Replacing interface residues in a minibinder against a coffee cystatin domain

The surface that the binder covered in the models combined several beta strands rich in valine and leucine, a loop with an exposed leucine, and the edge of a helix. An arginine and a lysine added positive charge to this largely nonpolar patch. It belonged to the target, a cystatin domain-containing protein from Coffea. Every structure and binding outcome described here was computed, and none was measured.

Target sequence: MAAVAANFPVAGVAKNPMQGLKPALVVGALKQLAGQKQGQGNAAVPDDWTVVSTLDRHIQALGAFAVDEHNKQTKDQLVFVAVLSGIKKTEDDRSTYCLLISAKNSTGKLGSYNAVIIEYNTGCQQLLQFEESP

Starting minibinder, 85 residues: SEEELDELIEEAADYLIEFYEENAPDTPPEELKKLKKKIKKEMKNEFDYFEELHGEPYTEEEAKLVIKTIKNYLKKLLKEYLASQ

Here is the predicted structure of the unmutated complex.
Amino acid sequence: MAAVAANFPVAGVAKNPMQGLKPALVVGALKQLAGQKQGQGNAAVPDDWTVVSTLDRHIQALGAFAVDEHNKQTKDQLVFVAVLSGIKKTEDDRSTYCLLISAKNSTGKLGSYNAVIIEYNTGCQQLLQFEESP
Amino acid sequence: SEEELDELIEEAADYLIEFYEENAPDTPPEELKKLKKKIKKEMKNEFDYFEELHGEPYTEEEAKLVIKTIKNYLKKLLKEYLASQ
């Protein structure tokens, strides 16, 4: 039936929330918001993204989710300490968060991590990216 | 230790009050005192929440990081408030 193309479900074609963003700009903005100085000038928050409150209990919970999900996926043993800064982009069906997270590794040493999390309007959360911050 | 935490909060609150005074120099000293008390109370409450989520007492290094994080966000809020005046 030719009508299948007109009714095609696009659930498998997810919009990339990070499209058009350079990772270094996001990392720079997060570090500046956290008061961690970069080797070069101020980084601006990307267009369409807004600063989140690190005092927001939900933001801290998202950071803890990111660490927990990372540990499950990679068999790492990070211990969540705090979200240091974050930005979000809100769309009709989801919000995407870029967070700078402090966590300690299995030897007890503190490190900083960049996480990208999608939270759907249903409340479902998905960890897209988790990497040690340069 | 609780004494070290109190010192971290005091230092951070002094920083925020100095910032506020530089940007609102006509503020009466009595109002600055009230603001400082409110800031210290808010920082302590937020720190306790961060520590509750963490699940165990923070080390000195972690406490410094958390207090700095709270201070930086409160400074942002103060900037926004002052800009709206």
């Amino acid at each position: 039936m030719a009508a299948v193309a007109a009714n095609f479900p696009v659930a498998g074609v997810a919009k990339n929330p990070m499209q058009g963003l350079k990772p270094a700009l996001v990392v720079g903005a997060l570090k500046q918001l956290a008061g961690q100085k970069q080797g070069q000038g101020n980084a601006a928050v990307p267009d369409d993204w807004t600063v989140v409150s690190t005092l927001d209990r939900h933001i801290q919970a998202l950071g803890a989710f990111a660490v927990d999900e990372h540990n499950k996926q990679t068999k790492d043993q990070l211990v969540f300490v705090a979200v240091l800064s974050g930005i979000k982009k809100t769309e009709d069906d989801r919000s995407t968060y870029c967070l700078l997270i402090s966590a300690k590794n299995s030897t007890g040493k503190l490190g900083s991590y960049n996480a990208v999390i999608i939270e759907y309007n249903t409340g479902c959360q998905q960890l897209l990216q988790f990497e040690e911050s340069p | 230790s609780e004494e070290e935490l109190d010192e971290l909060i005091e230092e951070a609150a002094d920083y925020l009050i100095e910032f506020y005074e530089e940007n609102a120099p006509d503020t009466p000293p009595e109002e600055l005192k009230k603001l400082k008390k409110k800031i210290k109370k808010e920082m302590k409450n937020e720190f306790d929440y961060f520590e509750e989520l963490h699940g165990e007492p923070y080390t000195e290094e972690e406490a410094k990081l958390v207090i700095k994080t709270i201070k930086n966000y409160l400074k942002k809020l103060l900037k926004e408030y002052l800009a709206s005046q």

The binder met the target with its second and third helices and the loop between them. Each trial made one replacement in the working design, meaning the best design up to that point.

The first trial was I70L, in the binder's third helix, where Ile70 rested against the target's Leu55. Built from the starting design, the variant was predicted to be neither a stronger nor a weaker binder. Leu70 only grazed the target's Leu55, and the binder's Phe50 and Lys68 stopped packing against target residues Leu55 and Gly35, respectively. These losses apparently mattered little, but with no gain, Ile70 stayed.

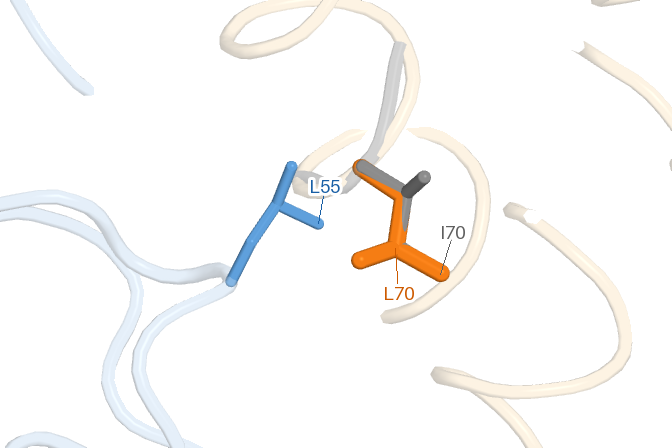
The I70L replacement, with the old side chain in gray, the new one in orange and the target's Leu55 in blue. Throughout, dashed lines are the polar contacts of just the one model drawn; the text counts only contacts that most of the models share.

In the second helix, E52W put tryptophan in place of a glutamate that only brushed the target's Arg57. The variant showed reduced predicted binding. Trp52 found no lasting contact with the target, so the replacement may have given up a mild attraction to the arginine for a large ring with nothing to lie against.

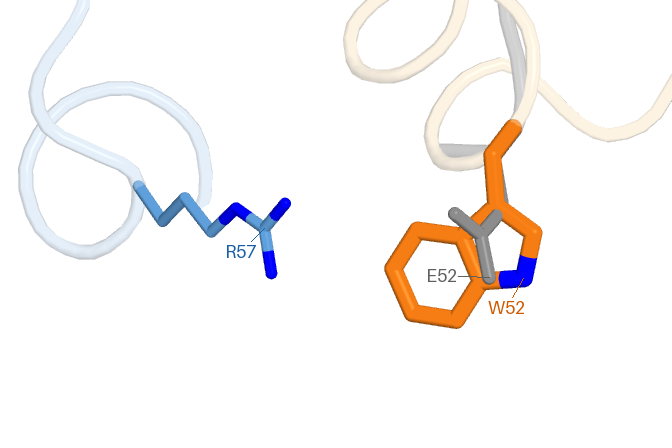
E52W beside the target's Arg57.

L53V shortened a second-helix leucine that leaned on the target's Gln60. When the binder carried it, predicted affinity held about steady. Val53 still reached the glutamine, which suggested that either aliphatic side chain could do the job. The working design kept Leu53.

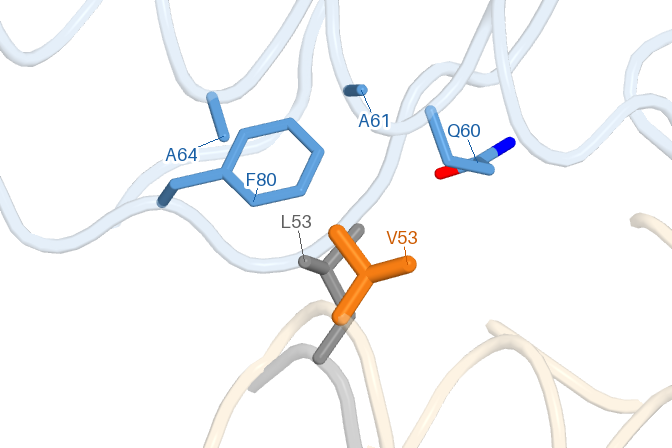
L53V with target residues Gln60, Ala61, Ala64 and Phe80.

F50L removed an aromatic ring from the second helix, where Phe50 touched the target's Leu55, Gln60 and Ala82. Predicted affinity improved, and the variant became the working design. Of those partners, Leu50 retained only Gln60, and the binder's Lys68 lost both its packing and its hydrogen bond to the backbone of the target's Gly35. The contacts did not explain the gain, although a smaller side chain may have fitted more easily between the two proteins.

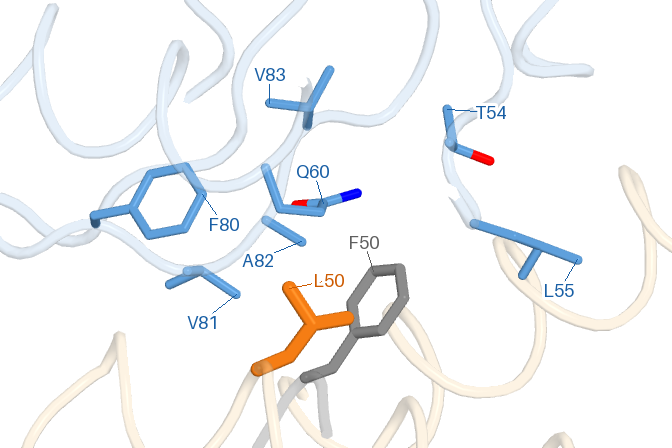
F50L among target residues including Leu55, Gln60, Phe80 and Ala82.

Y73L changed a third-helix tyrosine that lay against Ser53 and Leu55 in the target's loop. Introducing it lowered the predicted affinity. Leu73 kept both partners and added the target's Thr54, so touching more residues was no guarantee of a better interface. A flat ring probably suited this loop better than a branched chain.

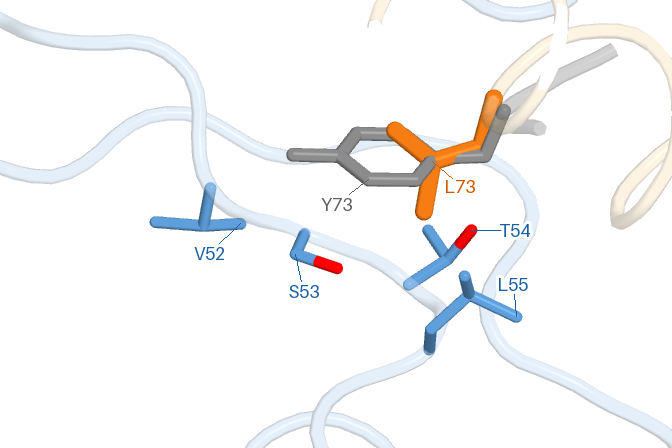
Y73L along the target's loop from Val52 to Leu55.

The L65I variant was built from the working design, whose third-helix Leu65 met Leu84 on a target strand. It was predicted to bind about equally well. Ile65 made only glancing contact with the target's Leu84, Ser102 and Leu110. The site seemed to tolerate a different shape of the same size and nonpolar character, and Leu65 was retained.

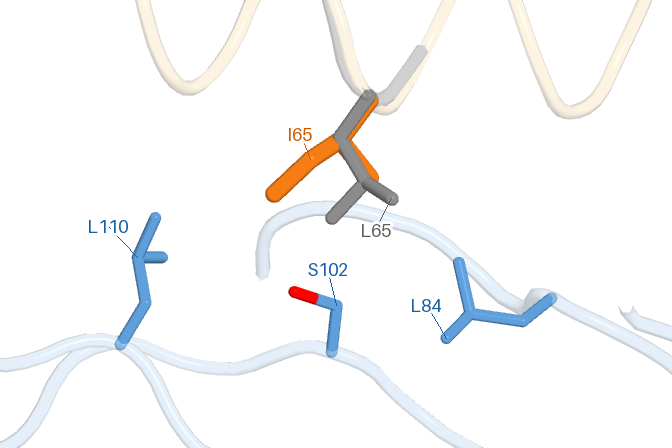
L65I facing the target's Leu84, Ser102 and Leu110.

Y49E placed an acid in the second helix, where Tyr49 lay along the target's Arg57 and hydrogen-bonded to its backbone. The variant showed greatly reduced binding in the prediction. Glu49 formed a salt bridge with that arginine, but the binder's Glu46 lost its own bridge to the same residue. The likely result was one charge pair exchanged for another, at the cost of the tyrosine's packing and hydrogen bond.

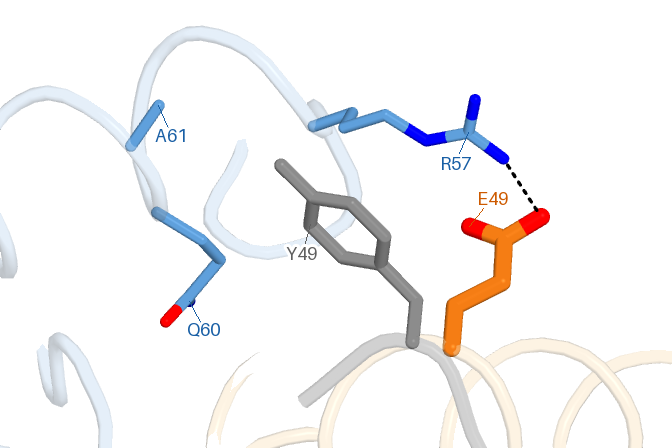
Y49E near the target's Arg57, Gln60 and Ala61.

E46Y replaced that second-helix glutamate, which touched the target's Leu55 besides pairing with Arg57. With tyrosine there, predicted affinity fell sharply. Tyr46 still met the leucine but could not form the salt bridge. This trial alone could not tell whether the missing charge or the added bulk was responsible.

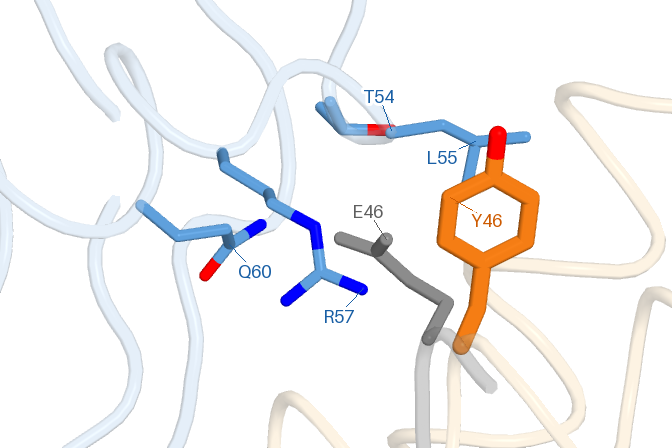
E46Y with target residues Thr54, Leu55, Arg57 and Gln60.

E46Q exchanged the same glutamate, with its contacts to the target's Leu55 and Arg57, for a neutral amide of similar size. The modelled affinity improved, and Gln46 joined Leu50 in the working design. The glutamine stayed against the target's Leu55 without a salt bridge, while the binder's Leu50 and Tyr73 gained contact with target residues Ala82 and Val52, respectively. Since the bridge was dispensable, tyrosine had probably suffered from its size or shape, whereas glutamine may have let the helices settle closer to the target.

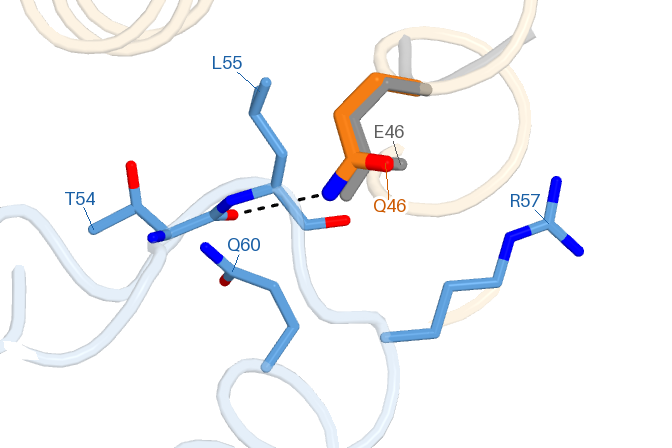
E46Q with target residues Thr54, Leu55, Arg57 and Gln60.

Y49W enlarged the ring of the binder's Tyr49, which still lay on the target's Arg57 and bonded to its backbone. This replacement lowered the computed affinity. Trp49 touched the target's Arg57 and Gln60 but made no such hydrogen bond, and the contacts just gained by the binder's Leu50 and Tyr73 disappeared. Tyrosine appeared to fit here in a way that neither an acid nor a larger ring could match.

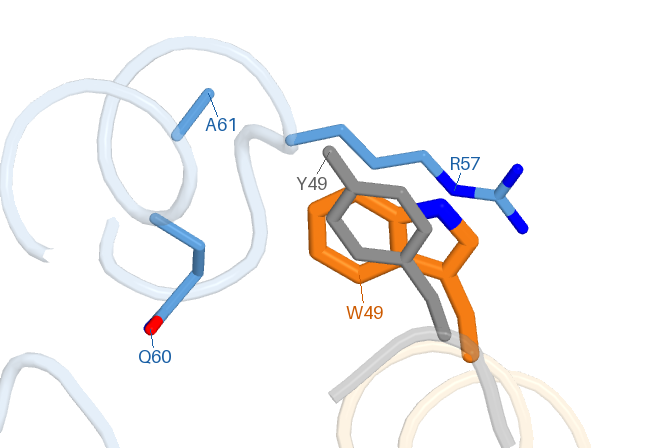
Y49W near the target's Arg57, Gln60 and Ala61.

The L50F variant restored the original phenylalanine to the working design, where Leu50 contacted the target's Gln60 and Ala82. It was predicted to be the weaker binder. Phe50 kept those partners and added the target's Leu55, and the binder's Tyr49 and His54 picked up target residues Gln60 and Val81, respectively. However, the binder's Tyr73 lost the target's Val52. Leucine had now been favored with either glutamate or glutamine at binder position 46, perhaps because the larger ring altered how the helices sat.

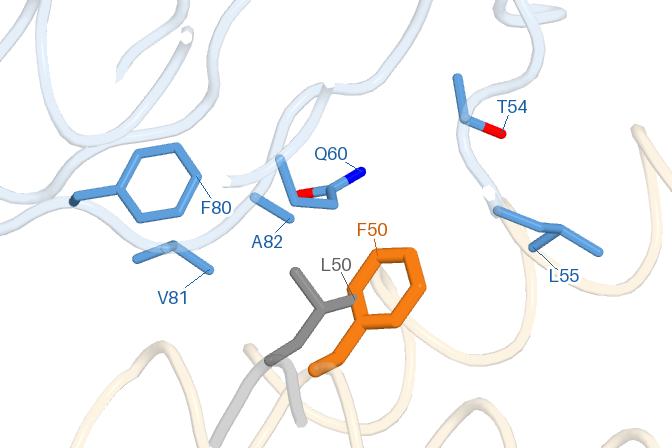
L50F among target residues including Leu55, Gln60, Val81 and Ala82.

Y73L was tried again, now with Gln46 present and the binder's Tyr73 spanning the target's Val52, Ser53 and Leu55. The variant showed much weaker predicted binding. Leu73 touched only the target's Thr54 and Leu55, and the binder's Ile70 came away from Leu55. The penalty was larger than before, possibly because the ring had more packing to lose in this design.

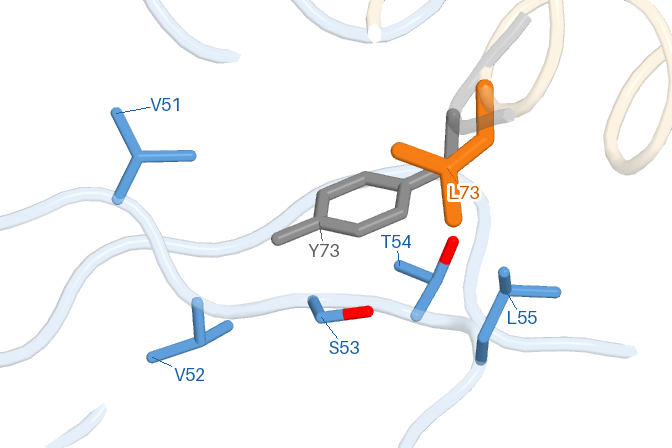
Y73L along the target's loop from Val51 to Leu55.

Y73F removed only the hydroxyl from the same tyrosine lying across the target's Val52, Ser53 and Leu55. When the binder carried it, predicted affinity rose, and Phe73 entered the working design. The ring kept all of those partners, although the binder's Tyr49 lost its hydrogen bond to the backbone of the target's Arg57. Together with the leucine trials, this suggested that the ring was the useful part. The hydroxyl may have been a burden, since partly burying a polar group costs energy unless it finds a partner.

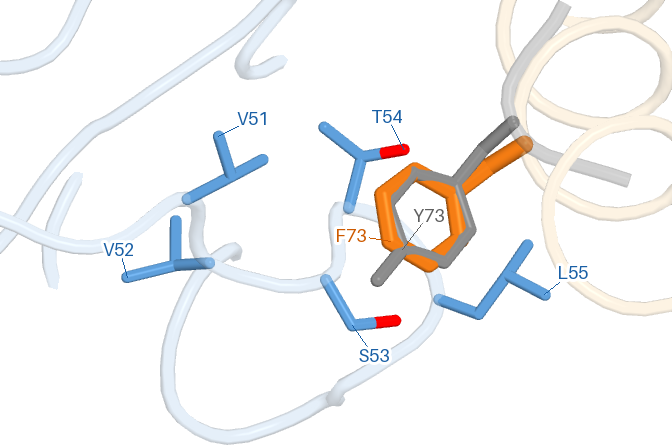
Y73F along the target's loop from Val51 to Leu55.

In the binder's connecting loop, Y58N replaced a tyrosine that pressed on the target's Val81 and hydrogen-bonded to its backbone. Predicted affinity was severely compromised. The variant could not be placed reliably on the target, so its contacts were unknown. Asparagine can form hydrogen bonds, but it was probably too short to reach the same backbone and had no ring to cover the valine.

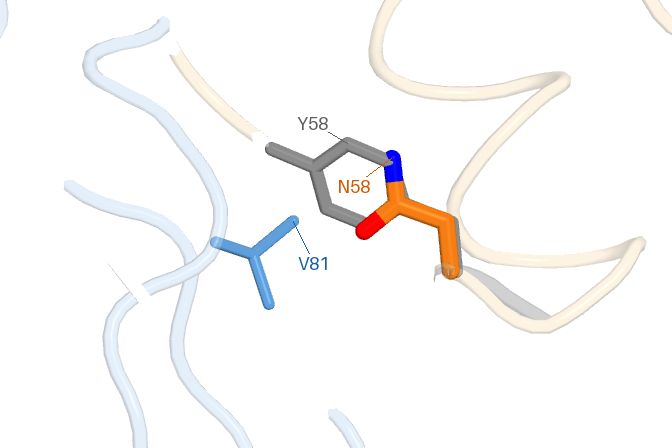
Y58N beside the target's Val81.

E56F changed another binder loop residue, a glutamate that formed a salt bridge with the target's Lys104. Introducing phenylalanine lowered the predicted affinity. Phe56 had no stable partner on the target. The binder's Tyr49 and Asn72 gained hydrogen bonds to the target's backbone at Arg57 and Ala34, respectively, but these apparently did not make up for the lost charge pair.

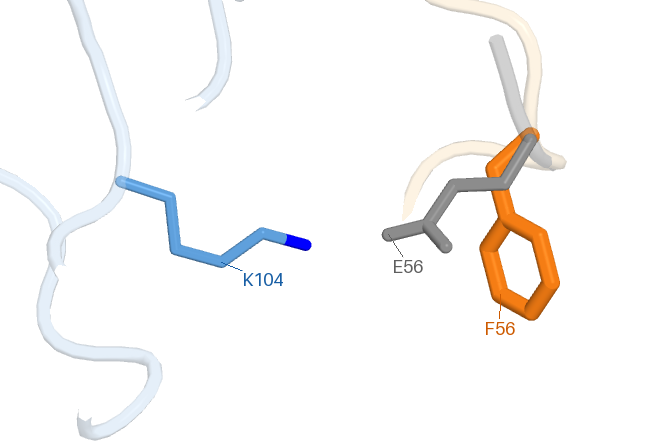
E56F beside the target's Lys104.

The E62Y variant altered the working design's third helix, where Glu62 packed against the target's Val81, Lys104 and Leu110 and also formed a salt bridge with the lysine. It was predicted to be a far weaker binder. No trustworthy arrangement of the complex emerged, so any explanation was tentative. Tyrosine removed the charge and may also have crowded a site that glutamate filled well.

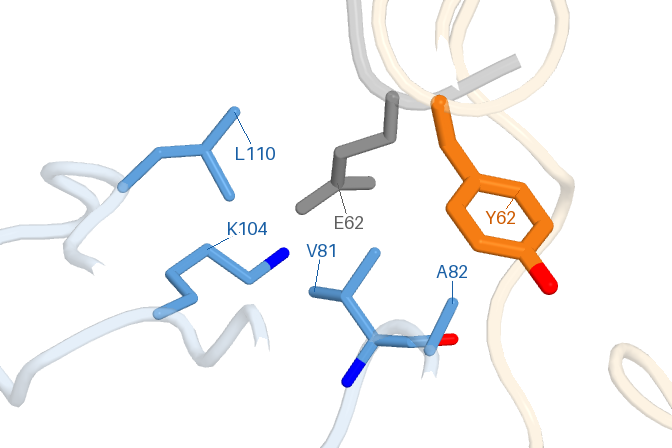
E62Y laid onto the earlier design's pose, with target residues Val81, Ala82, Lys104 and Leu110.

L65R put a long, charged side chain where the binder's Leu65 met the target's Leu84. The variant showed a large drop in modelled binding. Arg65 reached both Leu84 and Leu110 on the target, but leucines offer nothing to balance a charge. Given that isoleucine had been tolerated, the position most likely needed a nonpolar residue.

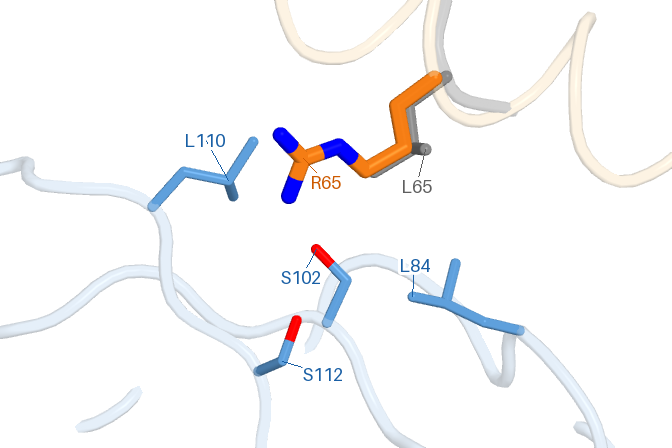
L65R facing the target's Leu84, Ser102, Leu110 and Ser112.

E56Y returned to the loop glutamate paired with the target's Lys104. With tyrosine in its place, predicted affinity fell. Tyr56 made no persistent contact with the target, although the binder's Tyr49 recovered its bond to the backbone of the target's Arg57. A hydroxyl on the ring seemed to be no substitute for a negative charge.

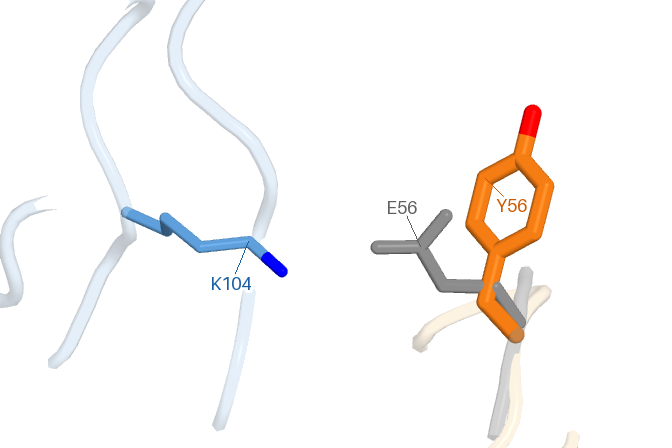
E56Y beside the target's Lys104.

E56W exchanged the same partner of the target's Lys104 for tryptophan. Predicted affinity was badly compromised. Trp56 did not settle against the target, even though the binder's Asn72 gained a hydrogen bond to the backbone of the target's Ala34 and the binder's Lys76 reached the target's Val51. Every aromatic tried here had lost the salt bridge, the likely shared cause, but the contacts did not show why tryptophan fared worst.

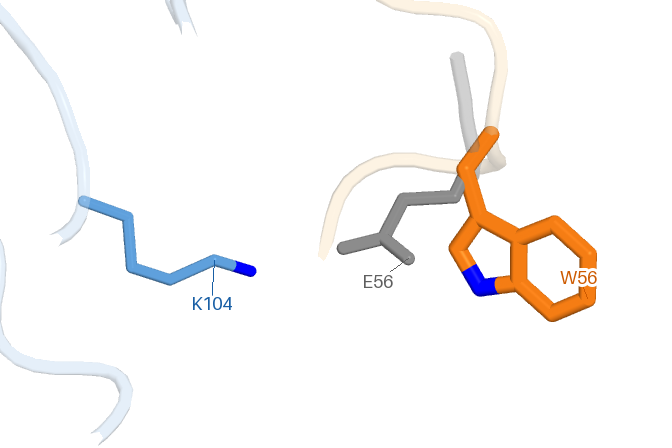
E56W beside the target's Lys104.

The best design overall carried E46Q/F50L/Y73F. Its interface was modelled with confidence, and it was predicted to bind far better than the starting design.

Final sequence: SEEELDELIEEAADYLIEFYEENAPDTPPEELKKLKKKIKKEMKNQFDYLEELHGEPYTEEEAKLVIKTIKNFLKKLLKEYLASQ

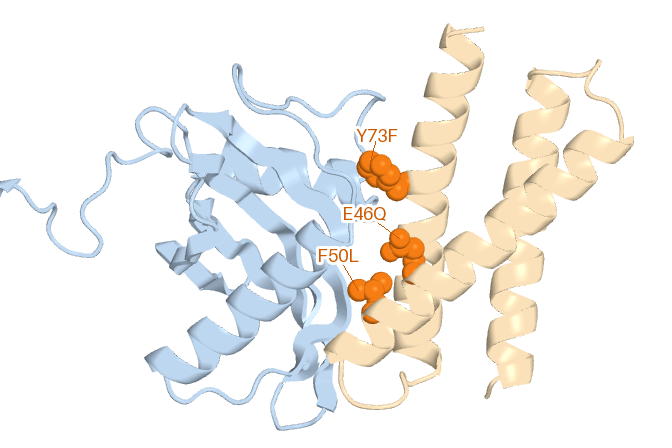
The whole final complex, with the target in pale blue, the binder in pale orange and the side chains that differ from the start as orange spheres.

Along the target's loop and helix, the predictions favored uncharged side chains of well-matched size. The target's Leu55 was surrounded by the binder's Gln46, Ile70, Phe73 and Leu74, with the glutamine also hydrogen-bonding to its backbone in the final model. Binder position 46 did best with an amide, position 73 with a plain aromatic ring, and position 49 with tyrosine against the target's Arg57. Near the target's Gln60 and Phe80, leucine was preferred to phenylalanine at binder position 50, while position 53 accepted leucine or valine.

On the target's strands, the predictions favored keeping the binder's acidic Glu56 and Glu62 beside the target's Lys104, Tyr58 on the target's Val81, and an aliphatic residue at position 65 against the target's Leu84. The binder's His54 and Glu61 also held contacts there but were never varied. The replacements to avoid were aromatics in place of the glutamates tested, a charge at position 49 or 65, a larger ring at 49, and loss of the ring at 58 or 73. Extra contacts alone were a poor guide, and each predicted gain came from a modest change that removed a charge, some bulk or a hydroxyl from a residue already at the interface.